Designing a minibinder for a DUF3108 domain-containing protein

How can a small helical protein grip a surface where oily side chains lie among charged groups and loops? It has to shield nonpolar atoms from water without depriving polar ones of partners. The target posing this problem is a DUF3108 domain-containing protein from Sphaerotilaceae.

Target sequence: MQALRPLLLALSLATSAALAAPSQSLDQYEIKPERAPQGQLVNYIKSNLDGSKRLVLSLYFAKPFEVEALKVEGDGRYIAHVQAKLDPQTLTATWMRSFNGLENGPGKQRLQMQMDGSAQRLVASVAGTQMPVAPSHLPAHVYNFDLSSLNLTLPLLKNPRADFTIGLIDPDFAALRTRFKPNAGELEGLFIDKGQAQFRYLRDEELDGVPTHRFEVGGPAFGGVTGTLWVNAKDRLIERFEHALPDNPDWKSFKLSRISERAMDAAAWEAFKAASVQRAMGLVEAE

The starting binder, 63 residues long: MSEEKIREAKILVVLAVFSPFFRAAFTKSEIQVLKDYAEYVKEKAGEENQNYILAMDIVEDNE

All structures and binding changes described here are computational predictions, not measurements. Each design makes one or more replacements in the best design so far and is compared with it.

1. Q: The starting binder cannot be placed reliably on the target, so I11 in its first helix has no known partners. What does I11->F do? A: It is predicted to strengthen binding and is carried forward. The binder now has a defined position, with F11 against target L176, R179, P182, L187 and L190. The broad ring probably fills this largely nonpolar patch better than isoleucine.

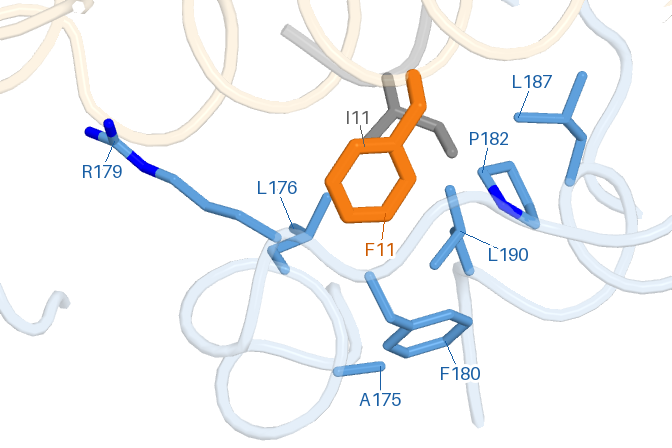
I11->F, with the old side chain gray and the new one orange, among target residues in blue, including L176, R179, P182, L187 and L190. These views use one predicted model apiece and draw its polar contacts as dashes; some don't hold up in repeat predictions, and the text doesn't count them.

2. Q: Binder F26, in a loop, only grazes target R179. How does F26->E fare? A: Binding is predicted to weaken greatly, so F26 stays. No dependable complex emerges, although glutamate could in principle pair with arginine. One faint contact does not explain this, and the ring may instead support the binder's own fold.

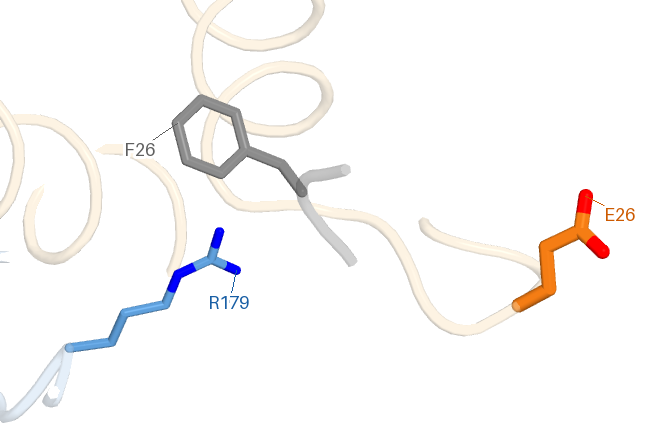
F26->E, overlaid on the earlier design's pose, beside target R179.

3. Q: In binder helix 1, L15 rests on target L176 and R179, while D57 in helix 4 forms a salt bridge with target R110. What follows from L15->P with D57->A? A: The pair is predicted to weaken binding sharply and is dropped. The binder's placement becomes uncertain. Proline can disrupt a helix and alanine cannot form a salt bridge, so either or both may be responsible.

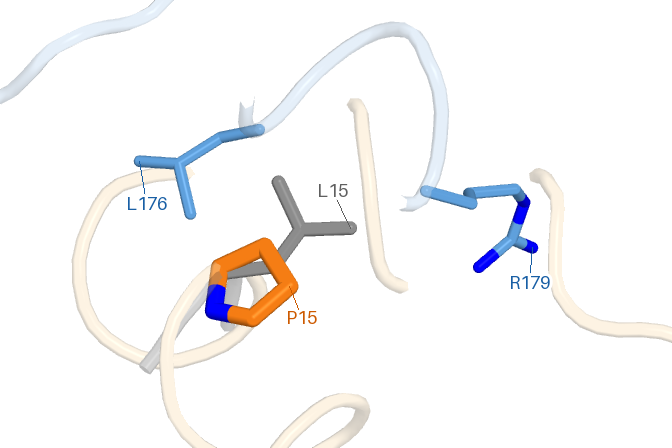
L15->P near target L176 and R179.

4. Q: N51, in binder helix 4, lies against target A127 and hydrogen-bonds to its backbone. What happens with N51->A? A: This replacement is predicted to strengthen binding greatly and is kept. A51 only brushes target A127, so the contacts do not explain the gain. Alanine may stabilize the helix, or avoid the cost of stripping water from an amide.

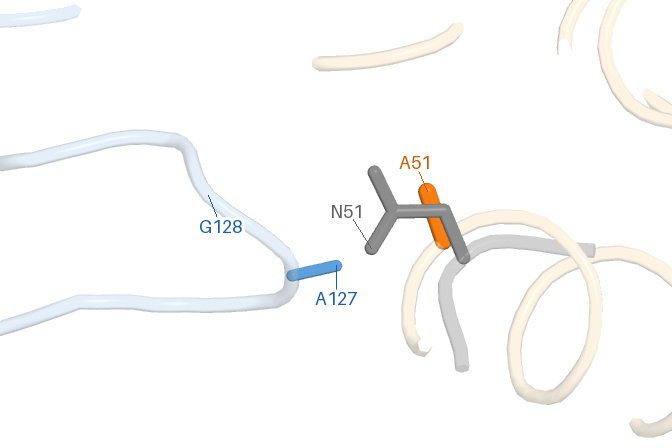
N51->A beside target A127 and G128.

5. Q: V14, in binder helix 1, nestles among target V126, T129, M131 and L190. What is the effect of V14->Y? A: It is predicted to weaken binding substantially, and valine remains. Y14 touches target M131, L176 and L190 and hydrogen-bonds to the backbones of target D172 and L190, but binder F11 and L15 both lose target R179. The larger ring probably shifts the helix, costing more than the new bonds return.

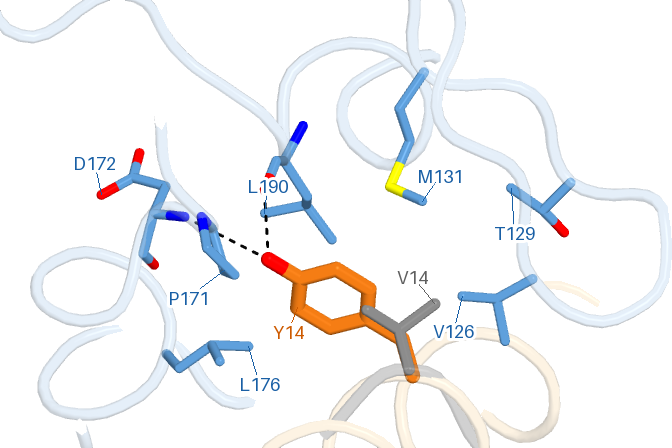
V14->Y among target V126, T129, M131, D172, L176 and L190.

6. Q: K10, in binder helix 1, leans on target L187. How does K10->G compare? A: The design is predicted to weaken binding severely and is set aside. It yields no trustworthy bound arrangement. Glycine removes the hydrocarbon stretch of lysine that can meet leucine, and it may also loosen the helix.

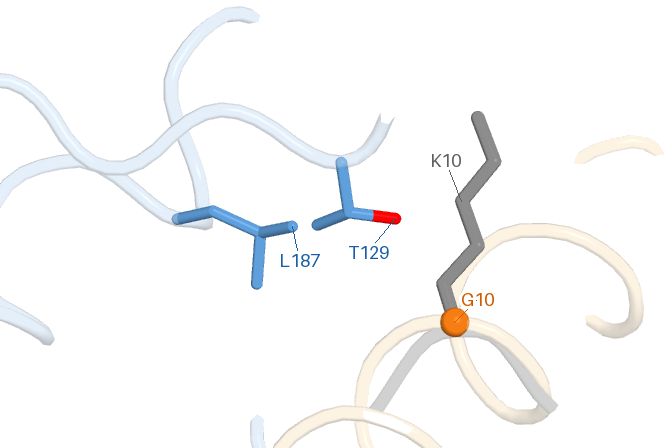
K10->G with target T129 and L187.

7. Q: Binder V14 contacts target V126, T129, M131 and L190, and A25, in a binder loop, skims target R179. What about V14->A with A25->K? A: Together they are predicted to weaken binding greatly, so neither is kept. A14 scarcely reaches target V126 and L190, and K25 finds no lasting partner. Binder F11 gains target F180, but binder E8 and F22 lose target K181 and R179, respectively. A gap at position 14 is a plausible cause, though the lysine may contribute.

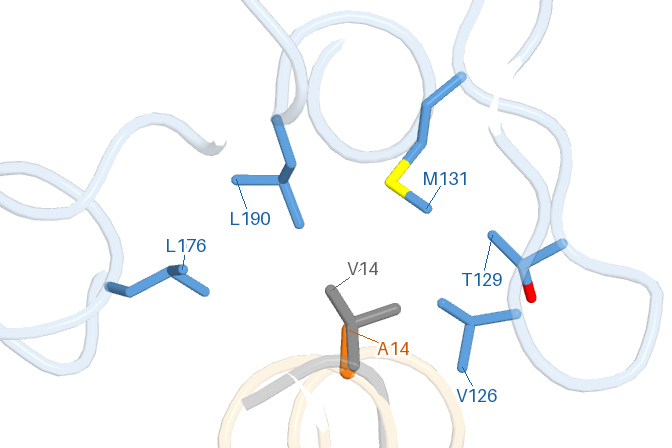
V14->A facing target V126, T129, M131 and L190.

8. Q: V17, in binder helix 1, sits against target Q112 and V126. What does V17->I change? A: Binding is predicted to weaken, and V17 stays. Isoleucine keeps both partners, while binder F11 gains target F180 and binder L15 loses target R179. The extra carbon may nudge a helix that already fits closely.

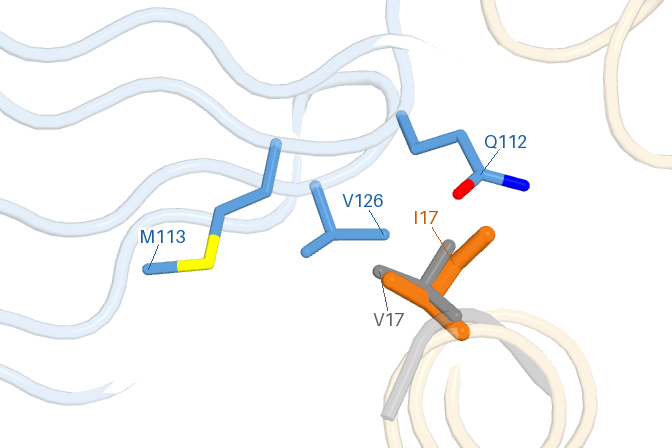
V17->I beside target Q112, M113 and V126.

9. Q: K5, in binder helix 1, lies near the like charge of target K181, and L54 in helix 4 touches target Q112. How do K5->W and L54->E fare together? A: They are predicted to weaken binding by a wide margin and are discarded. W5 has no consistent partner, E54 meets target L111 instead of Q112, and binder V14 loses target L190. Trading leucine's packing for a charge may outweigh any relief from repulsion, but the two effects cannot be separated.

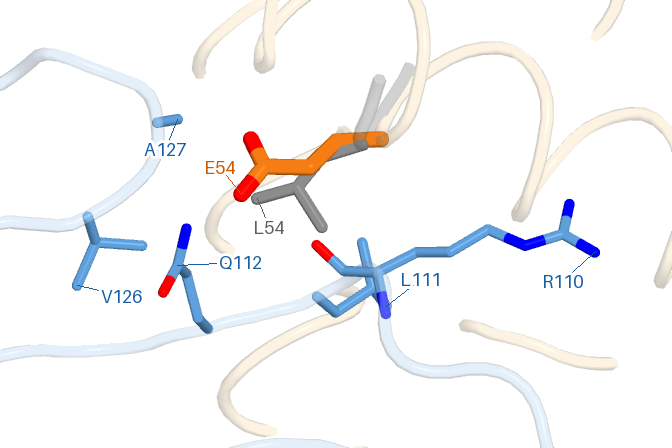
L54->E near target R110, L111 and Q112.

10. Q: F22, in binder helix 2, lies along target R177 and R179. What comes of F22->L? A: Leucine is predicted to strengthen binding and joins the best design so far. L22 makes only light contact with target R177, R179 and D250. Elsewhere, binder F11 gains target F180, binder F26 settles against target R179, and binder K5 is no longer close to target K181, although binder V14 loses target L190. The smaller side chain may let the whole interface seat better.

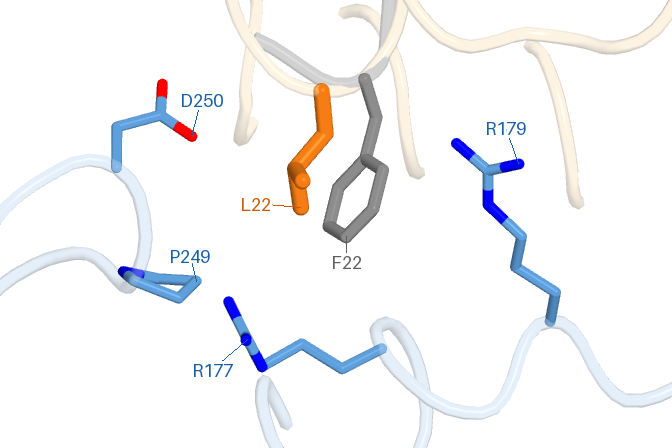
F22->L with target R177, R179, P249 and D250.

11. Q: F21, in binder helix 2, touches target D250 and hydrogen-bonds to it through its own backbone, while S29 in helix 3 has no regular target partner. What do F21->A and S29->E do? A: The combination is predicted to strengthen binding, and both are carried forward. A21 preserves both interactions and E29 makes no persistent contact, leaving the gain unexplained at the interface. Both new residues favor helices, which may help.

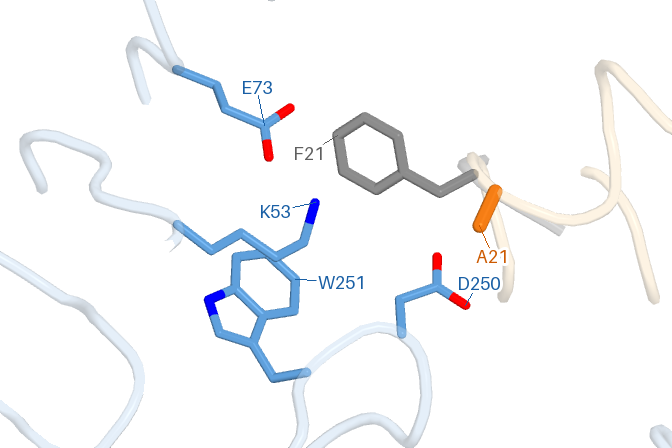
F21->A near target K53, E73, D250 and W251.

12. Q: Binder F11 now contacts target L176, R179, F180, P182, L187 and L190. How does F11->W compare? A: Tryptophan is predicted to weaken binding, so phenylalanine remains. W11 trades target R179 and F180 for A175 and E186. Binder V14 regains target L190, but binder R7 and F26 lose their packing against target P182 and R179, respectively. The patch seems to suit something larger than isoleucine yet smaller than tryptophan.

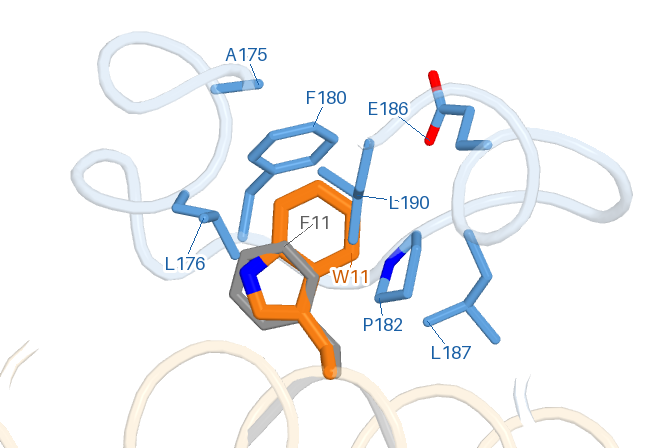
F11->W among target A175, L176, F180, P182, E186, L187 and L190.

13. Q: In binder helix 1, R7 hydrogen-bonds to the backbone of target P182 and lies across target P182, N183, A184 and L187, while binder E8 touches target K181. What results from R7->F with E8->K? A: Binding is predicted to weaken steeply, and both are rejected. F7 keeps those neighbors and adds target G185 but lacks the hydrogen bond, and K8 holds no stable contact. Binder V14 regains target L190 as binder F26 loses target R179. The missing bond and a new positive charge near target K181 could each contribute.

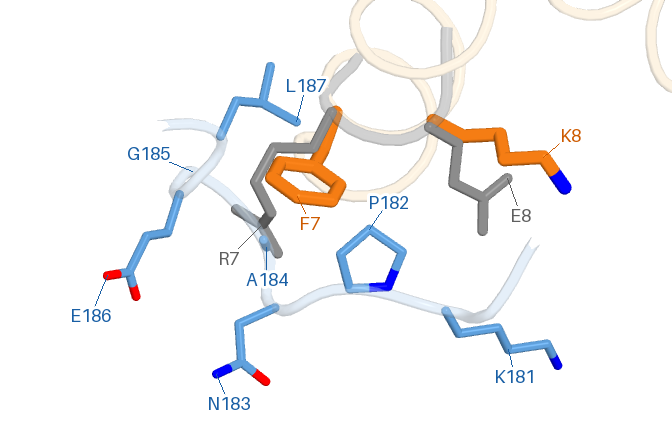
R7->F and E8->K beside target K181 through L187.

14. Q: Binder V14 now rests on target V126, T129 and M131. What does V14->R bring? A: Arginine is predicted to weaken binding greatly and is not adopted. The binder can no longer be positioned with confidence. A long, charged side chain probably cannot fit this mostly nonpolar spot, which also fares poorly in the designs carrying tyrosine or alanine.

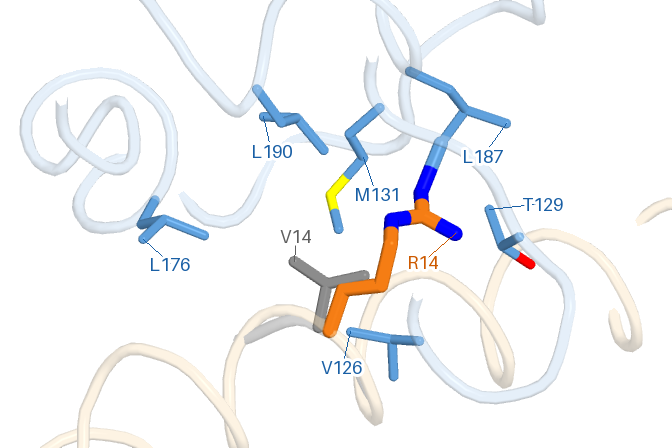
V14->R among target V126, T129, M131, L176, L187 and L190.

The best design overall carries I11->F, F21->A, F22->L, S29->E and N51->A. Its interface is modelled with confidence, and it is predicted to bind far more strongly than the start.

Final sequence: MSEEKIREAKFLVVLAVFSPALRAAFTKEEIQVLKDYAEYVKEKAGEENQAYILAMDIVEDNE

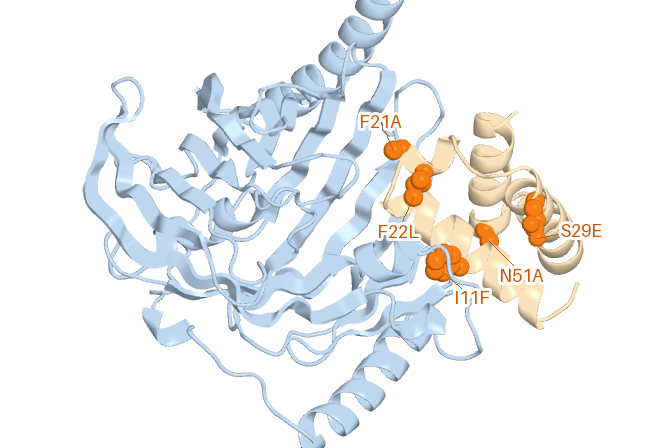
The whole final complex, with the target pale blue, the binder pale orange and the side chains that differ from the start as orange spheres.

What does this target want? The predictions favor a closely fitted nonpolar face on binder helix 1. That means phenylalanine at 11 against target L176 and the loop beyond it, and compact valines at 14 and 17 against the target's strands. Binder L15 also meets target L176, and binder F18, never varied here, contacts target M113, V126, P171, F173, L176 and F191.

Around this core, the modelled interface uses polar groups. Binder R7 hydrogen-bonds to the backbone of target P182, and binder S19 and the A21 backbone bond to target D250. Binder E30 and D57 form salt bridges with target R179 and R110, respectively, though no design isolates any of these bonds. The predictions also favor alanine at binder position 51, leucine at 22, phenylalanine at 26, and A21 together with E29. They disfavor extra bulk at 11, 14 or 17, arginine at 14, glutamate at 26, and the designs that put glycine or proline into helix 1.